User: The target is bacterioferritin: MSNENKKVVNLLNEIIEMEISGVVRYLHYALMIKGPNRIPIVKWFHEQANEGYQHASTIGEKITALGGHPSLKVSPVPETKTHKVLDILKESLDFEQKALAKYKEVLKHCADDVALEELIRSMIRLETEHIEEVVKMLDTNI

The starting minibinder is: GMSLFEQYFQAGENFGDAFVEYQAFLRSYYEAKAAGELDDDDDEEDKAEIARLKAEAFRKFREHRAAIRALRESDEAEEFEEYTQ

The two are predicted to dock like this:
Amino acid sequence: MSNENKKVVNLLNEIIEMEISGVVRYLHYALMIKGPNRIPIVKWFHEQANEGYQHASTIGEKITALGGHPSLKVSPVPETKTHKVLDILKESLDFEQKALAKYKEVLKHCADDVALEELIRSMIRLETEHIEEVVKMLDTNI
Amino acid sequence: GMSLFEQYFQAGENFGDAFVEYQAFLRSYYEAKAAGELDDDDDEEDKAEIARLKAEAFRKFREHRAAIRALRESDEAEEFEEYTQ
């Protein structure tokens, strides 16, 4: 495996580890939320967890296609110290911004791999949508 | 008819479902747009559907808020506050 492919595989593995930690994180948030808006926000967090699982699967397929080994590690999920929807949404925003930054880092290494570039650009767009959705929720004080 | 708690649960479910549907369509729209799969007519049609789904989600959000208010103004207010804690 080329040195460039080894770099890409390492970055994609960091992404898998982060996406899987996001599944754990969003399930936990759904269980931590209290207050009158719990029902609809729990549905949103379950949907985010499901999307995280699908992203990890898609990235994992690319890792194996490059001859890499998909990671079994999960990035740490810090304990949330709150049950308040707005505080949890702010934690979500911080996580989503870190995810976006990692995808952008991979994009810098997609030279001559059009399929990987298209995949990463689609993930960047989806992560941007997640950030915008959280911002909209924070603005409406859900 | 439905109790105030049943109305509250249903309104919360309805808003949650509508909000998820709106966001799923929005994601699909941006995926198609980035892939170059939308002509001008498709783009205008999808924008209209996005607006419809957003308006529907906001309508259900208002119904959810109204159900919360109804419980807080009822004989069941204390039970509701305990439930949400």
């Amino acid at each position: 495996m080329s040195n460039e492919n080894k770099k890409v595989v390492n970055l994609l593995n960091e992404i898998i580890e982060m996406e899987i930690s996001g599944v754990v994180r969003y399930l936990h948030y759904a269980l931590m939320i209290k207050g009158p808006n719990r029902i609809p926000i729990v549905k949103w967090f379950h949907e985010q967890a499901n999307e995280g699982y699908q992203h990890a699967s898609t990235i994992g397929e690319k890792i194996t296609a490059l001859g890499g080994h998909p990671s079994l590690k999960v990035s740490p999920v810090p304990e949330t110290k709150t049950h308040k929807v707005l505080d949890i949404l702010k934690e979500s925003l911080d996580f989503e911004q870190k995810a976006l930054a990692k995808y952008k880092e991979v994009l810098k290494h997609c030279a001559d791999d059009v399929a990987l570039e298209e995949l990463i650009r689609s993930m960047i767009r989806l992560e941007t949508e997640h950030i915008e959705e959280v911002v909209k929720m924070l603005d409406t004080n859900i | 008819g439905m109790s105030l708690f049943e109305q509250y649960f249903q309104a919360g479910e309805n808003f949650g479902d509508a909000f998820v549907e709106y966001q799923a369509f929005l994601r699909s729209y941006y995926e198609a747009k980035a892939a170059g799969e939308l002509d001008d007519d498709d783009d205008e049609e999808d924008k209209a559907e996005i607006a419809r789904l957003k308006a529907e989600a906001f309508r259900k959000f208002r119904e959810h808020r109204a159900a919360i208010r109804a419980l807080r103004e009822s004989d069941e207010a204390e039970e509701f506050e305990e439930y949400t804690q």

Model: Every structure and binding change here is predicted by a computational model, not measured.

User: The binder's E13 touches target I39 and forms a salt bridge with K43, while its F19 rests against target W44 and M137. After E13Q and F19D, how well does it bind?

Model: Far less well, by prediction, so the starting design stays. The variant has no reliable placement. Losing a charge pair and putting a carboxylate against hydrophobic side chains could both hurt.

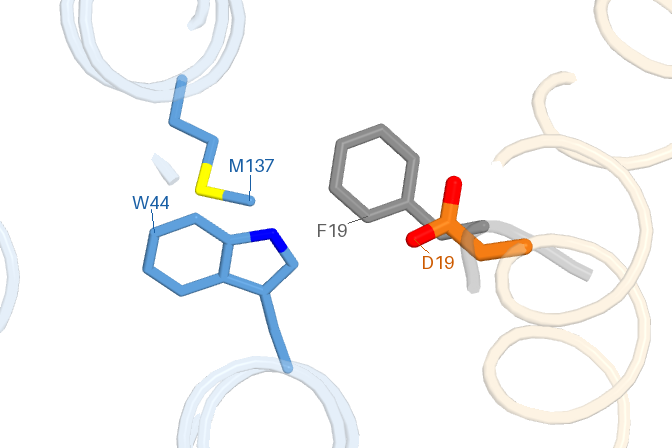
F19D laid onto the earlier pose, with the old side chain gray, the new one orange, and target W44 and M137 blue. Here and below, any dashes link polar atoms that lie close in one sampled model; the text follows the consensus of the predictions, so the two can differ.

User: Tell me whether E13H with I68L gains or loses affinity. The binder's E13 pairs with target K43, and its I68 touches target P36.

Model: It loses a great deal of predicted affinity and is dropped. Binder L68 still meets target P36, and H13 touches target I39 and hydrogen-bonds to K43. A mostly neutral histidine may be a poor substitute in a salt bridge, though the leucine's shape could also matter.

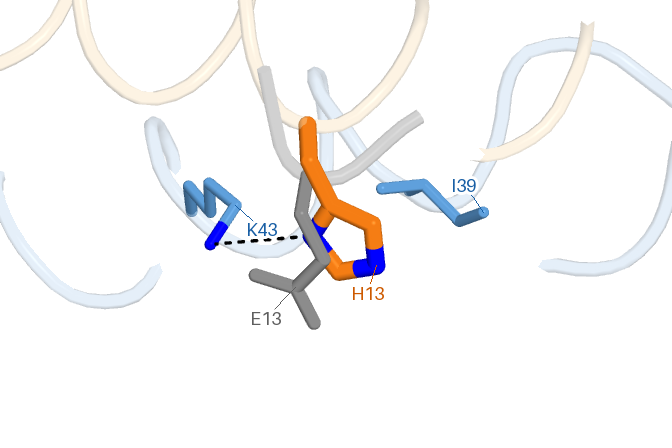
E13H beside target I39 and K43.

User: Binder Y8 hydrogen-bonds to the backbone of target P36, and both Y8 and F9 lean on target I39. Is Y8H with F9W likely to gain or lose affinity?

Model: It is predicted to lose heavily, so neither change is kept. No dependable pose emerges. Histidine may cover this nonpolar patch too poorly, or tryptophan may crowd it.

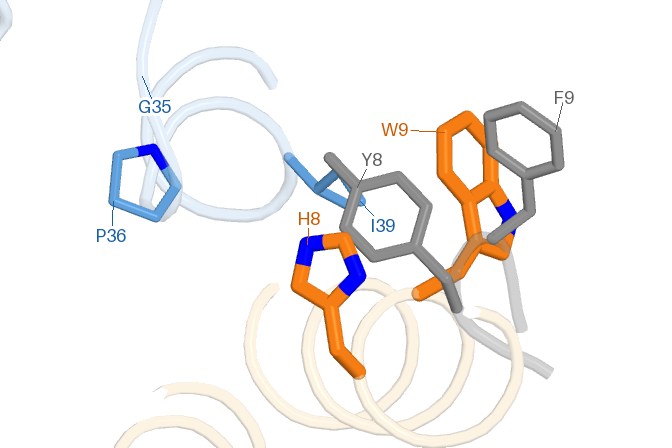
Y8H and F9W near target G35, P36 and I39.

User: How well does it bind after Y8W and Q23N? Binder Y8 lies against target P36 and I39, while Q23 hydrogen-bonds to target W44 and touches E133.

Model: Better, the model predicts, making this the best design so far. W8 keeps the tyrosine's contacts, and N23 hydrogen-bonds to target H130 instead. Binder F58 now reaches target K136, while binder H64 trades its hydrogen bond to target N37 for simple contact. The shorter amide may fit its polar surroundings better, but this step cannot separate the changes.

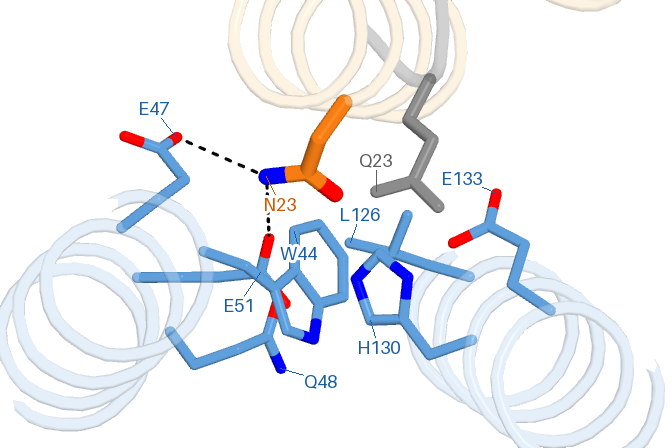
Q23N among target residues including W44, H130 and E133.

User: Binder I68 and F80 both touch target P36. Does I68Y with F80I gain or lose affinity?

Model: Computed affinity falls sharply, and the pair is discarded. The binder cannot be placed with confidence. Enlarging one side chain while shrinking the other may spoil the fit around the proline.

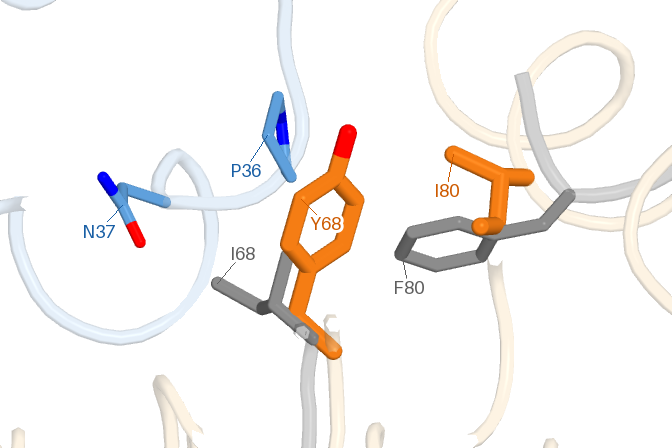
I68Y and F80I beside target P36 and N37.

User: Assess F58W with T84I. Binder F58 touches target K136, while T84 sits against target G35 and P36, with a backbone-to-backbone hydrogen bond to G35.

Model: A gain in affinity is predicted, and both changes carry forward. W58 spans target K136 and M137, while I84 keeps the threonine's contacts. The larger ring plausibly buries more surface, though isoleucine might contribute too.

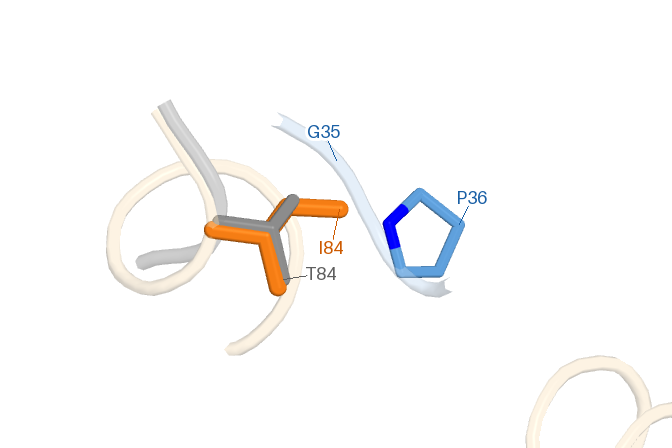
T84I beside target G35 and P36.

User: Binder G16 grazes target P40 and K43, and Y22 hydrogen-bonds to target E129. How is binding after G16A and Y22F?

Model: It is predicted to be much weaker, so neither stays. A16 presses against target P40 and K43, and F22 touches E129 without the hydrogen bond. Binder N23 loses its bond to target H130, although binder K54 gains a salt bridge to target E132. The missing hydroxyl or crowding by the new methyl could be responsible.

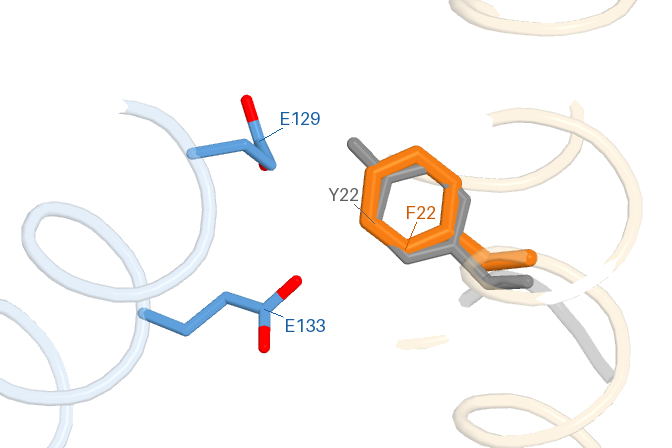
Y22F near target E129 and E133.

User: Tell me whether A24R with A57K gains or loses affinity. Binder A24 only brushes target E47, and A57 has no steady contact.

Model: It gains predicted affinity and becomes the best design so far. R24 forms a salt bridge with target E47, and K57 with target E133. That glutamate also picks up a salt bridge from binder K54 and a hydrogen bond from binder W58. Added positive charge seems to suit this acidic surface.

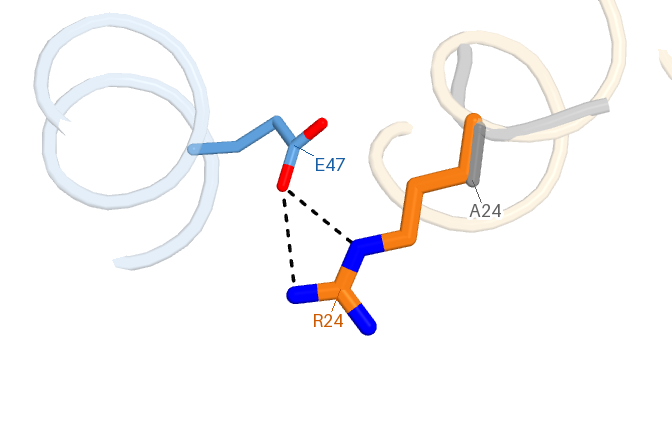
A24R beside target E47.

User: Binder L26 rests on target L126 and E129, and R65 just reaches target T140. Is L26N with R65M likely to gain or lose?

Model: It is expected to lose affinity and is set aside. N26 hardly reaches the leucine's partners, and M65 only skims target N37 and I142. Binder W58 also loses its hydrogen bond to target E133. Reduced hydrophobic contact at position 26 is a plausible cause.

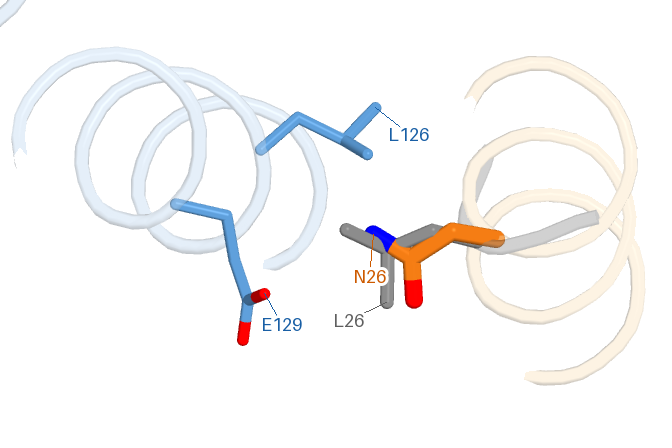
L26N near target L126 and E129.

User: How well does it bind after N23H and A34K? Binder N23 currently touches target W44 and hydrogen-bonds to E47, E51 and H130, while A34 grazes target E118, L119 and S122.

Model: Less well in the model, so the best design so far stands. H23 touches target W44 and bonds to E133, and binder K34 lies against target E118 and L119. Binder K54 and W58 lose their bonds to E133, suggesting that histidine both gives up the asparagine's network and disturbs a neighboring one.

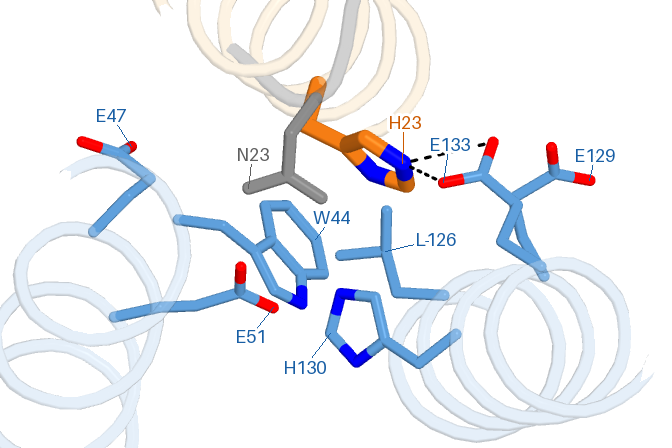
N23H among target residues including W44, E47, E51, H130 and E133.

User: Does L26K with R65H gain or lose affinity? Binder L26 contacts target L126 and E129, and R65 brushes target T140.

Model: It loses predicted affinity and is not kept. K26 forms a salt bridge with target E129 but leaves L126, and H65 makes no lasting contact. As with asparagine, a polar side chain at position 26 may not repay the lost packing, though both steps also alter position 65.

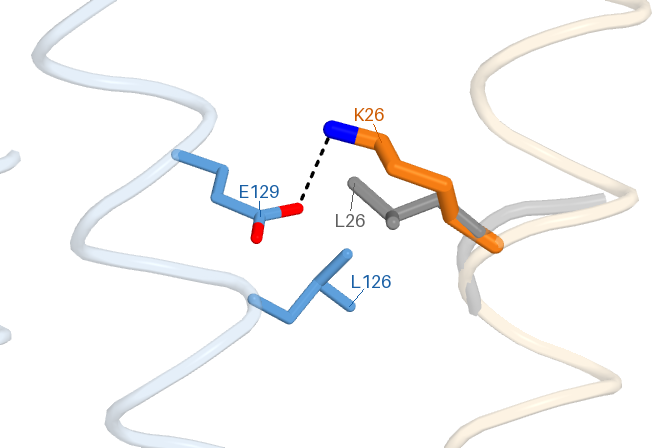
L26K beside target L126 and E129.

User: Assess L26K paired with G12I. Binder L26 has those same partners, and G12 lightly touches target I39 and P40.

Model: A large loss of affinity is predicted, so both are dropped. No trustworthy pose is found. Since the previous L26K variant keeps a pose, the extra damage may come from forcing isoleucine into a glycine-sized space.

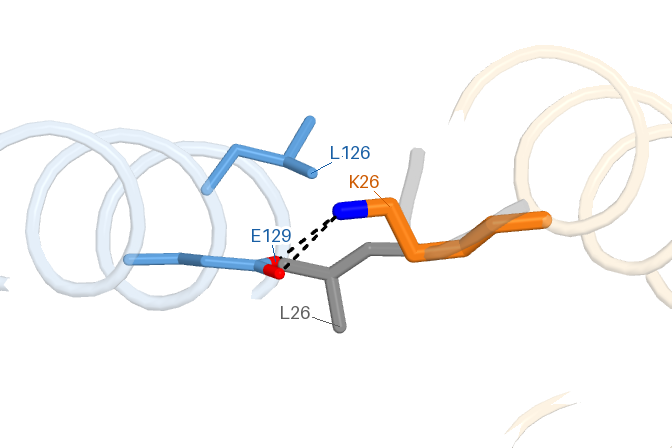
L26K with target L126 and E129.

User: Binder R24 has a salt bridge to target E47, and R65 skims target T140. How is binding after R24A and R65Q?

Model: About as strong as before, by prediction, so the best design so far is unchanged. A24 gives up the salt bridge, while Q65 hydrogen-bonds to target N37. Either these effects cancel, or R24 adds little.

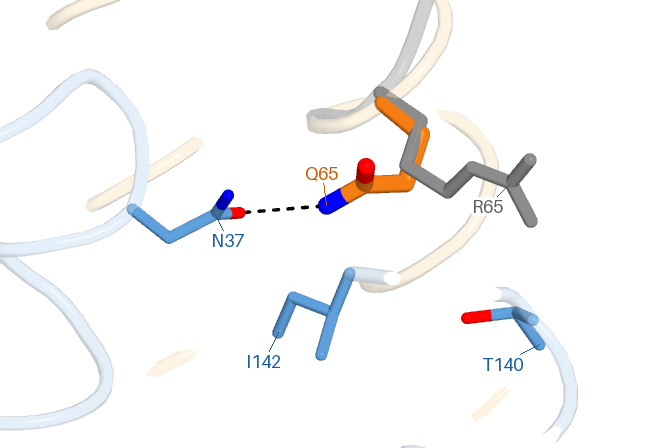
R65Q near target N37, T140 and I142.

User: Tell me whether F15L with R24E gains or loses affinity. Binder F15 sits on target P40, and R24 pairs with target E47.

Model: Neither; modelled affinity is about level, and the pair is not adopted. L15 still covers P40, and binder F19 gains contact with target P40 and I41. E24 sits near the like-charged E47 without an evident net cost, hinting that A57K matters more than A24R in their shared gain.

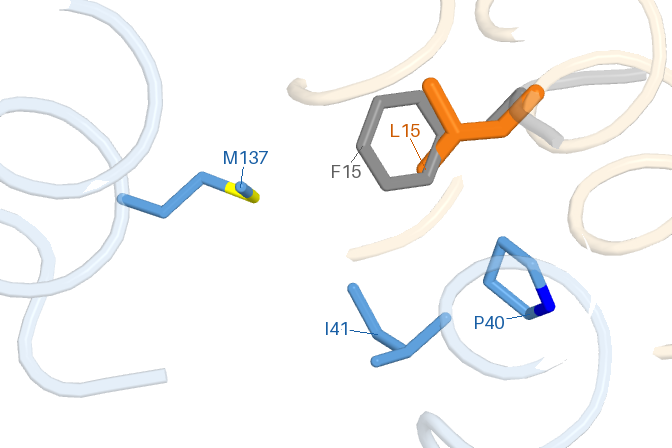
F15L near target P40, I41 and M137.

User: Assess the reversions W8Y and I84T. Binder W8 contacts target P36 and I39, and I84 contacts target G35 and P36, each with a hydrogen bond to the target's backbone.

Model: Affinity is expected to hold, and W8 and I84 remain. Tyrosine and threonine make the same contacts, and the bond from position 84 uses only backbone atoms. This points indirectly to Q23N and F58W as the sources of those earlier gains.

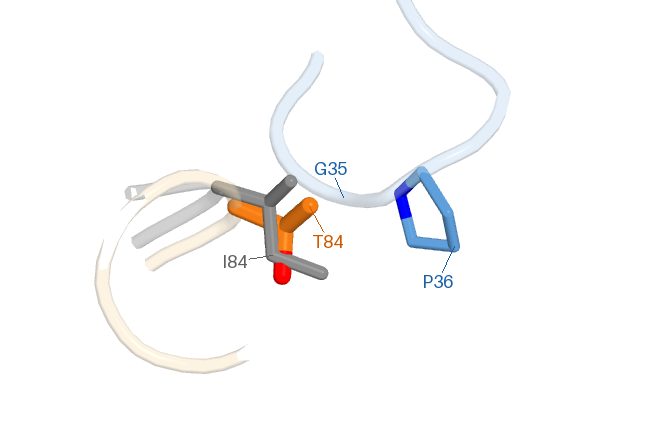
I84T beside target G35 and P36.

User: Binder F9 leans on target I39, and V20 on target K43 and E47. How well does it bind after F9N and V20F?

Model: Far less well, the model predicts, so neither is kept. N9 scarcely reaches I39, and F20 retains only E47. Binder N23 also loses hydrogen bonds to target E51 and H130. Uncovering I39 and wedging a ring beside the polar network may both contribute.

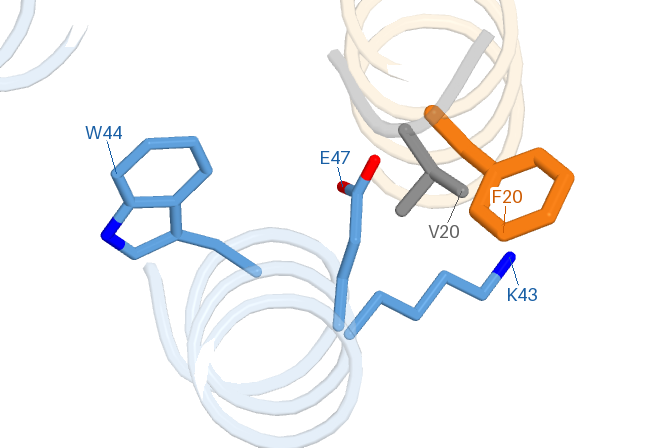
V20F near target K43, W44 and E47.

User: Does V20L with R27K gain or lose affinity? Binder V20 touches target K43 and E47. Binder R27 forms salt bridges with target E47 and E51, hydrogen-bonds to Q54 and touches L126.

Model: It loses predicted affinity and is set aside. L20 keeps the valine's contacts, but K27 merely rests against target E51 and L126, and binder N23 lets go of target E47. Lysine probably cannot bridge several partners as arginine's broad guanidinium does, though extra bulk at position 20 may also count.

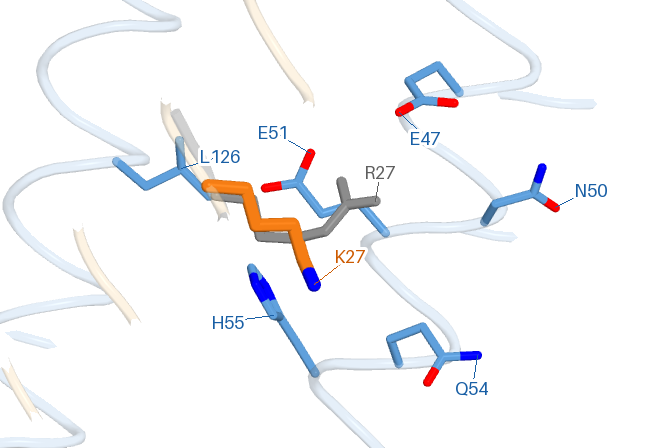
R27K among target residues including E47, E51, Q54 and L126.

User: Which design is best overall?

Model: The one carrying Y8W, Q23N, A24R, A57K, F58W and T84I, which is predicted to bind far better than the start, with a confidently modelled interface.

Its sequence is: GMSLFEQWFQAGENFGDAFVEYNRFLRSYYEAKAAGELDDDDDEEDKAEIARLKAEKWRKFREHRAAIRALRESDEAEEFEEYIQ

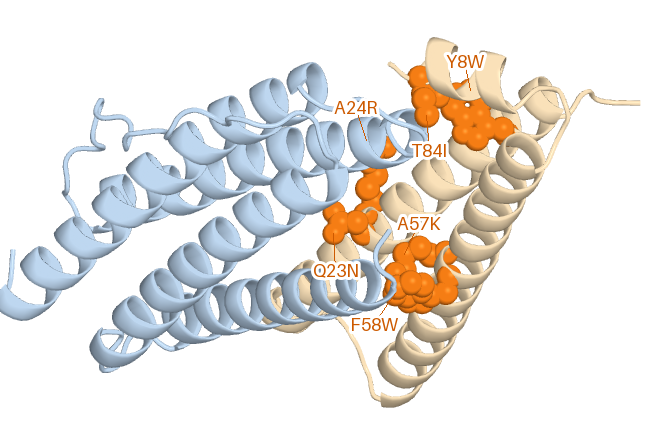
The final complex, with the target pale blue, the binder pale orange and side chains that differ from the start as orange spheres.

User: What does this target want from a binder?

Model: The predictions favor hydrophobic cover around target P36, I39 and P40: tyrosine or tryptophan at binder position 8, phenylalanine or leucine at 15, and F9, I68 and F80. They also favor aromatic rings at binder 19 and 58, near target M137, and leucine at 26 against target L126.

On the polar surface, they favor binder E13 and D17 facing target K43, N23 bonding to target E47, E51 and H130, R27 bridging target E47 and E51, and K54 and K57 beside target E133. Binder positions 24 and 84 appear tolerant.

Because the changes come in pairs, individual preferences are inferred. Still, the predictions argue against enlarging binder G12, G16 or V20, removing the Y22 hydroxyl, putting polar side chains at 9, 19 or 26, and giving up the salt bridges at 13 or 27.